The target is a plasmid conjugative transfer protein PilI domain-containing protein from Enterobacteriaceae.

Target sequence: MSAEKFRVVIYTNTCEKKVSYIPATEDINIAIMPFQTADNGLIIVCQNSRIIRRKERIPGSSCEWKDVTLAPKSRDRVQL

Starting nanobody binder: QVQLQESGGGLVQAGGSLRLSCAASGITFSGNFLAWYRQTPGKQRERIAIINPYGQSLYVDSVKGRFTISRDDAKNTMYLQMNSLIPEDTAVYYCNLIILRGAPLIEFWGRGTQVTVSS

Here is the predicted structure of the unmutated complex.
């Protein structure tokens, strides 16, 4: 029916929030890889107001990230 | 001025192999993300492989196990090794350089190289 986009929310190591959009037809892992840098700490992918992917950088790593989509989280930690 | 130049495309029989190269001038690959896209007529462009500055790579399922992206930052060149080619791989292949400077990415694109896989 419509061309959908994923909303990608990126939090830097200093808690600055950035937002980008990717076509819903693109592979999510490939599309978000450019944001998986040492300056960022958290990436959240949303579709239809639901979190569909959540990744955190491994502490002390410049390039390793883990999928935490189903991990418990504080309700007040991030705004979507 | 930034220029990306693909090479290595051409006609190959199914089951064969090709190696694509992309060389850059006016900008360094080191420290940046690199990708390959392809586009078939009548379809949207598809990003099929990406590699980060540390050599970690990801692929779409349709090419995983057959294609390998690599980079040689000393030569300012990246490669796409394409094995076990099938006619569905026929497309124009584009080199893509991705620089993160905030939340819109800055991207540069090559002119593309034609790959044709005959049955």

Every structure and change in binding described here is a computed prediction, and none has been measured.

L100, in the binder's CDR3 loop, rests against the target's F35. If L100→G goes in, is the complex more or less stable? More stable, by prediction, and this variant becomes the template, the best design so far and the basis for the next step. G100 only grazes target P34, while binder A103 gains contact with target S20. Glycine may let the loop settle differently.

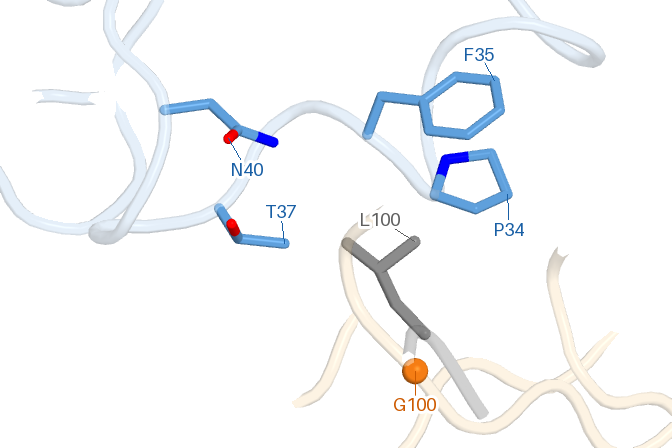
L100→G near target P34, F35, T37 and N40, with the old side chain gray, the new one orange and target residues blue. Here and below, any dashes link polar atoms that lie close in one sampled model; the discussion ignores those that don't recur across predictions.

Does G100→L/P104→N, replacing that glycine and a proline with no lasting target contact, reduce the binder's hold? No, the predicted hold becomes firmer, and the template takes both replacements. L100 meets target F35 again, and binder A103 trades its packing against target S20 for a backbone hydrogen bond. Only P104→N now differs from the start, so it accounts for the net gain. Since N104 makes no lasting contact either, removing proline's backbone constraint may be what helps.

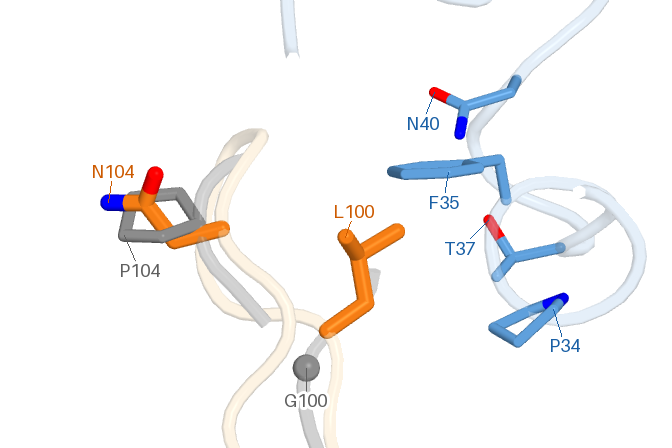
G100→L/P104→N, with target P34, F35, T37 and N40.

Binder Y54, in CDR2, lies against target S62 and C63, while binder Y59 brushes target D27 and I30. Is it true that Y54→F/Y59→R binds more poorly? No, predicted binding is comparable, and the template stays. F54 keeps C63, R59 still brushes I30, and binder Q56 loses its hydrogen bond to target E64. Neither tyrosine appears essential.

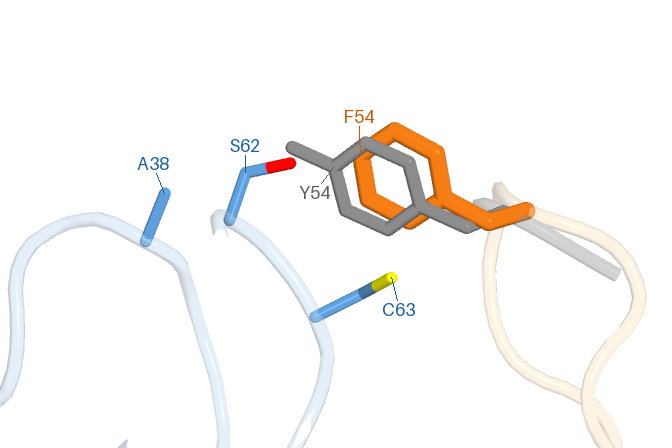
Y54→F beside target A38, S62 and C63.

Binder Q56 touches target C63 as well as bonding to E64. Does Q56→K undermine what the template does well? No, it keeps pace in the prediction, though it is not carried forward. Lysine leans on target M33 and forms a salt bridge with E64, probably exchanging one polar interaction for another of similar worth.

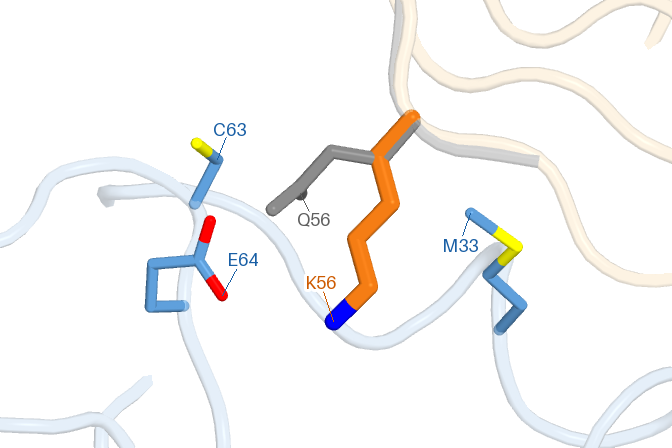
Q56→K among target M33, C63 and E64.

Binder I50 sits against I30, M33 and P34 in a helical stretch of the target, and binder G102 skims target K18. Should we expect I50→Y/G102→Q to leave binding intact, or change it? Expect a large change for the worse. The variant cannot be placed reliably on the target, so its contacts are unknown. Tyrosine may be too bulky for that hydrophobic patch, but the glutamine could also contribute.

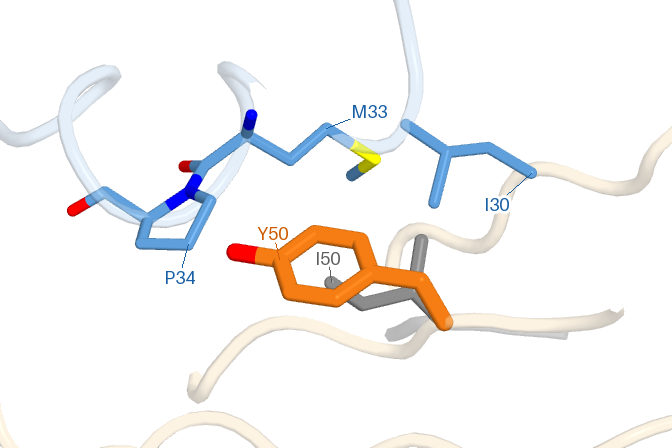
I50→Y with target I30, M33 and P34.

Binder Y54 contacts target S62 and C63, and binder L58 covers target N29, I30 and M33. With Y54→W/L58→F, is the complex more or less stable? Far less stable, the model predicts. W54 keeps both partners, while F58 keeps N29 and M33 but loses I30. A flat ring may follow the helix less well than leucine, although either enlargement could be responsible.

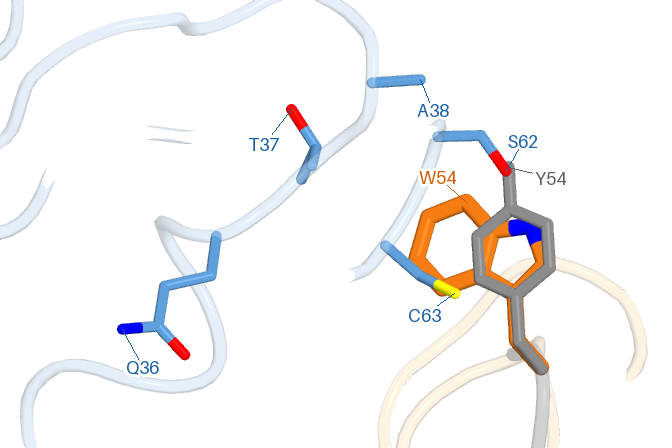
Y54→W near target Q36, T37, A38, S62 and C63.

Does Y54→S/L100→I/G102→Q loosen the hold, given that Y54 meets target S62 and C63, L100 meets target F35, and G102 just reaches target K18? Yes, the predicted hold is greatly reduced. S54 has no lasting contact, and the bond from binder Q56 to target E64 disappears. I100 touches target P34 and F35, and Q102 still only skims K18. Serine may be too small and isoleucine awkwardly shaped, but this step cannot separate the effects.

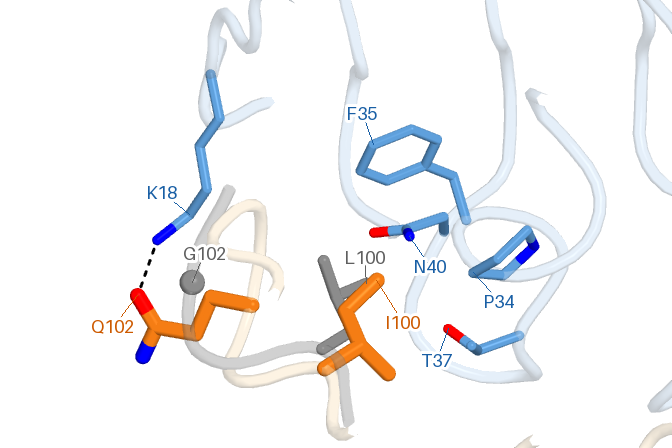
L100→I/G102→Q with target K18, P34, F35, T37 and N40.

Binder A103 rests on K18 in a target strand and makes a backbone hydrogen bond to nearby S20, while binder Y54 adjoins target S62 and C63. Would a colleague be correct that Y54→I/A103→L binds more poorly? Yes, it is predicted to bind far more poorly. I54 retains only C63, L103 retains K18 without the S20 bond, and binder Q56 loses target C63 and E64. Disturbance in either loop could explain the result.

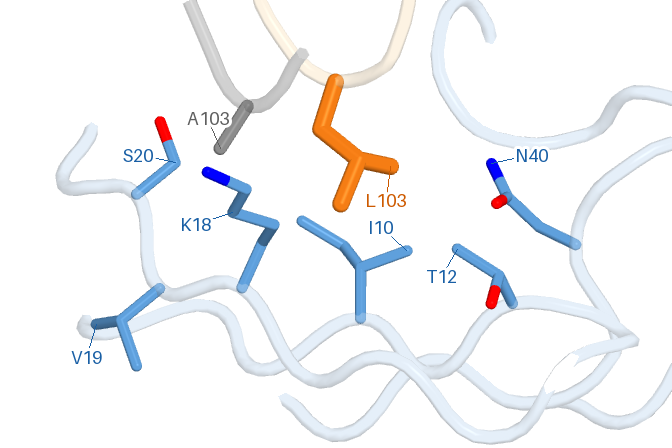
A103→L near target I10, K18, V19 and S20.

Binder G55 and E107 have no persistent target contacts, whereas Y54 has target S62 and C63. Does Y54→H/G55→N/E107→M undermine the template? No, it builds on it, with better predicted binding, and all three replacements enter the template. H54 touches only C63, and neither N55 nor M107 engages the target steadily. The contacts do not explain the gain, and no single replacement can take the credit.

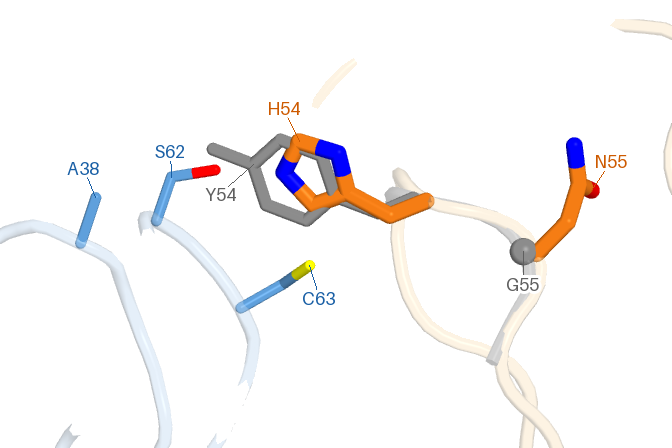
Y54→H/G55→N beside target A38, S62 and C63.

In this template, A103 contributes its backbone hydrogen bond to target S20. Should A103→V leave binding intact, or change it? It changes predicted binding for the worse. Yet valine keeps the bond and adds contact with target K18 and V19, while binder R47 gains a hydrogen bond to the backbone of target I30. Added contacts need not mean a better fit, and a larger side chain may strain the loop against the strand.

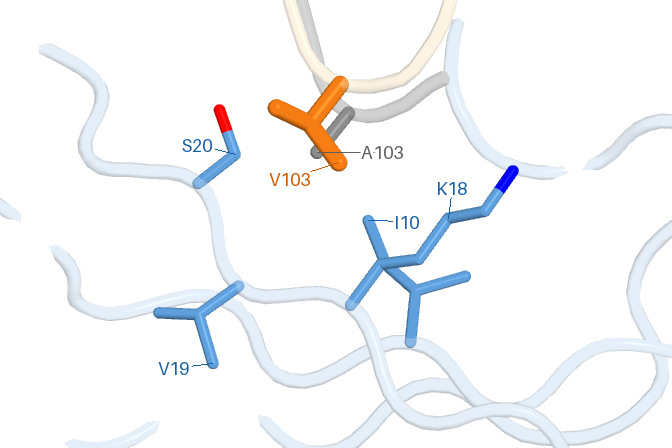
A103→V with target I10, K18, V19 and S20.

Binder N52 presses on target M33, binder S57 grazes it, and binder L58 spans target N29, I30 and M33. Does N52→D/S57→D/L58→I make the complex more or less stable? Much less stable, as computed. D52 and I58 keep the same partners, and D57 loses only a glancing touch, so the contacts explain little. Two negative charges near a hydrophobic patch may be costly, as may the altered branching at 58.

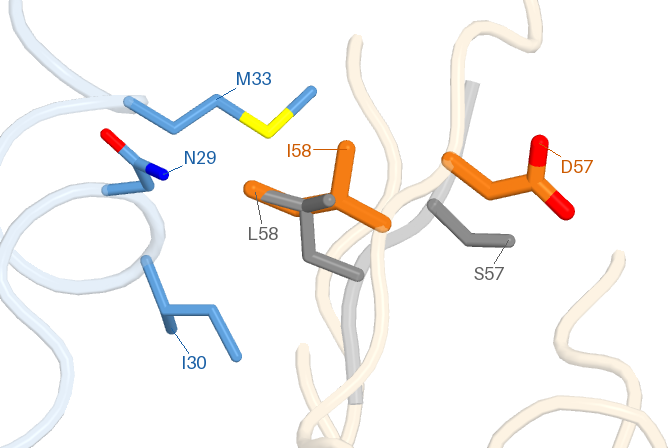
S57→D/L58→I alongside target N29, I30 and M33.

Does L100→I alone, at the leucine resting on target F35, reduce the binder's hold? Yes, the predicted hold falls sharply, and no dependable bound arrangement emerges. Since glycine does well here in the starting design, losing F35 contact is unlikely to be the whole explanation. Isoleucine branches right next to the backbone, unlike leucine or glycine, and may prevent the loop from taking a suitable shape.

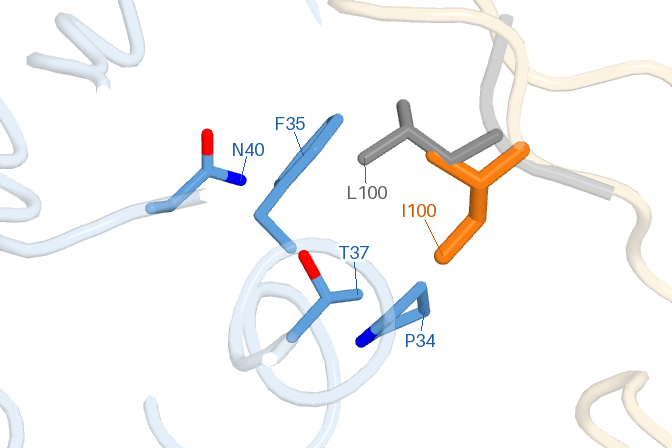
L100→I near target P34, F35, T37 and N40.

Binder Q56 engages target C63 and E64, binder A103 bonds to target S20, and binder L105 lies over target P34 and F35. Is it true that Q56→S/A103→L/L105→D binds more poorly than the template? Yes, far more poorly in the prediction. Its placement is too uncertain to read contacts from. Aspartate would put a charge against two nonpolar rings, a plausible penalty, though bulk at 103 and shorter reach at 56 may also matter.

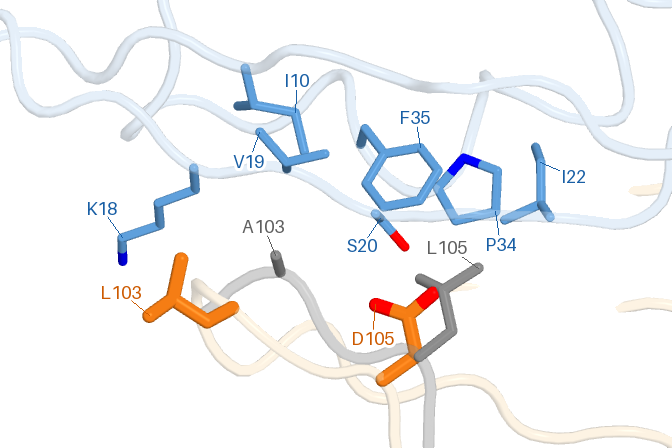
A103→L/L105→D, overlaid on the template's pose, with target K18, S20, I22, P34 and F35.

Does H54→F/L100→I/L105→R undermine a template in which H54 meets target C63, L100 meets target F35, and L105 meets target P34 and F35? Yes, it severely undermines predicted binding, leaving no trustworthy placement. L100→I is damaging enough alone to account for this, so we learn little about the other replacements, even though arginine seems an unlikely match for that nonpolar surface.

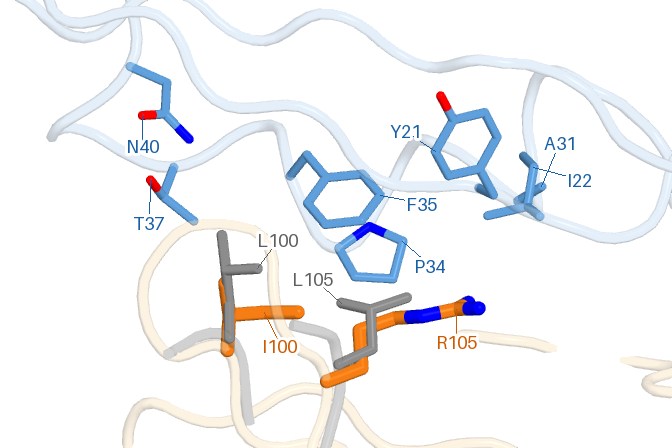
L100→I/L105→R among target Y21, I22, A31, P34 and F35.

Binder L58 lies across target N29, I30 and M33. Should we expect L58→V to preserve binding, or change it? Expect it to change greatly, for the worse. Valine still touches the same residues, so their identity does not explain the loss. Leucine's longer reach and more distant branch probably fit the helix more snugly, which would also agree with the results for variants carrying isoleucine or phenylalanine here.

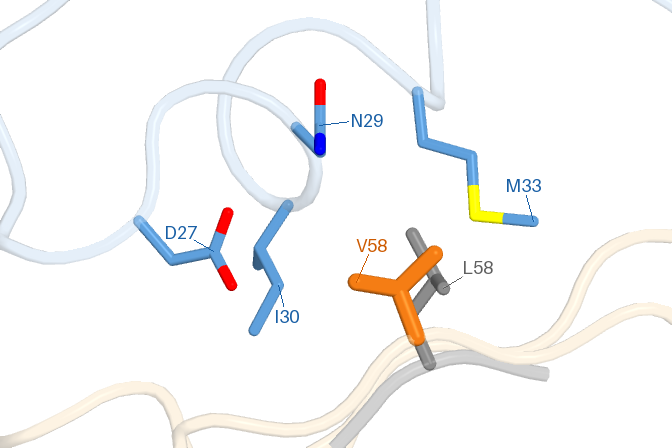
L58→V beside target D27, N29, I30 and M33.

Binder I50 contacts target I30, M33 and P34, binder N52 shares M33, and binder L105 covers target P34 and F35. If I50→N/N52→L/L105→I goes in, is the complex more or less stable? It is modelled as far less stable, with no reliable structure to inspect. A polar asparagine amid the hydrophobic contacts is a reasonable suspect, but the other replacements cannot be cleared.

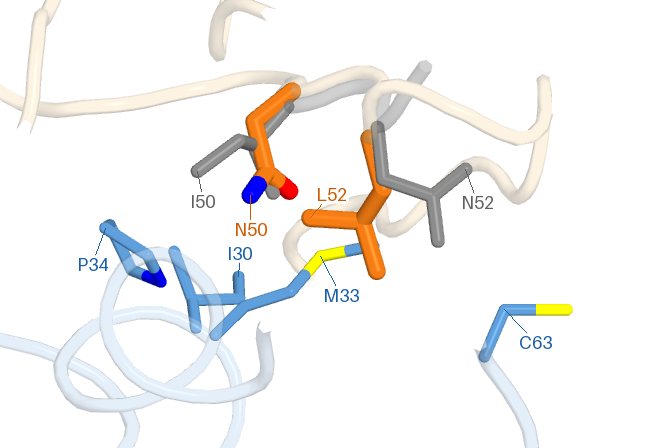
I50→N/N52→L, superimposed on the template's pose, with target I30, M33, P34 and C63.

Binder S57 lightly touches target M33, and binder L100 sits on target F35. Does S57→W/L100→V weaken the hold? Yes, the predicted hold is much weaker. W57 still only brushes M33, while V100 leaves F35 for target P34 and T37. Binder A103 gains target K18 but loses its backbone bond to S20. Valine branches as early as isoleucine does and may likewise distort the loop, though tryptophan's share is unknown.

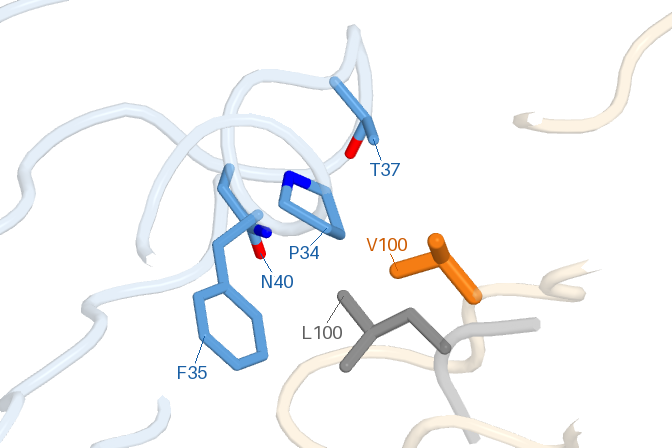
L100→V with target P34, F35, T37 and N40.

The best design overall is the template carrying Y54→H/G55→N/P104→N/E107→M. It is predicted to bind far better than the start, with moderate confidence in its modelled interface.

Final sequence: QVQLQESGGGLVQAGGSLRLSCAASGITFSGNFLAWYRQTPGKQRERIAIINPHNQSLYVDSVKGRFTISRDDAKNTMYLQMNSLIPEDTAVYYCNLIILRGANLIMFWGRGTQVTVSS

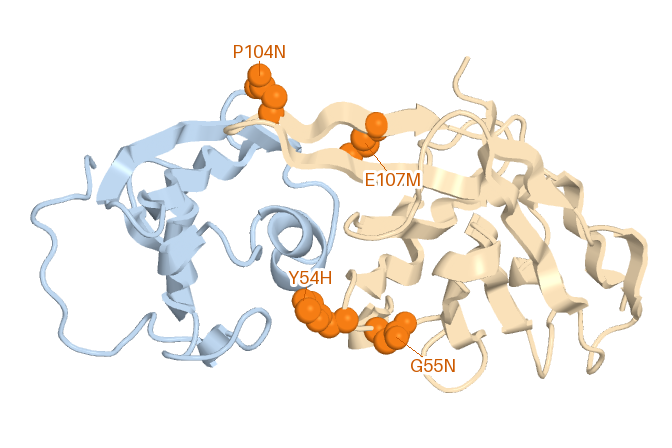
The whole final complex, with the target pale blue, the binder pale orange and side chains that differ from the start as orange spheres.

What, then, does this target want from a binder? The predictions favor closely fitted, mostly hydrophobic side chains over its helical I30, M33, P34 and F35. Binder F33, I50, N52, L58, I98, L100 and L105 supply that cover, and framework R47 adds a salt bridge to target E26, although F33, R47 and I98 are never varied. The clearest preferences are leucine over valine at 58 and leucine over isoleucine at 100, where glycine also works in the starting design.

Around that core, the predictions favor a small alanine at binder position 103, bonded through the backbone to target S20, and asparagine over proline at 104. Glutamine or lysine at 56 can pair with target E64, and a modest ring at 54 suits target C63, with histidine favored in company with binder N55 and M107. They argue against branching next to the backbone at 58, 100 and 103. Less certainly, because those replacements come in groups, they also disfavor bulky or polar residues at 50 and charge at 52, 57 or 105.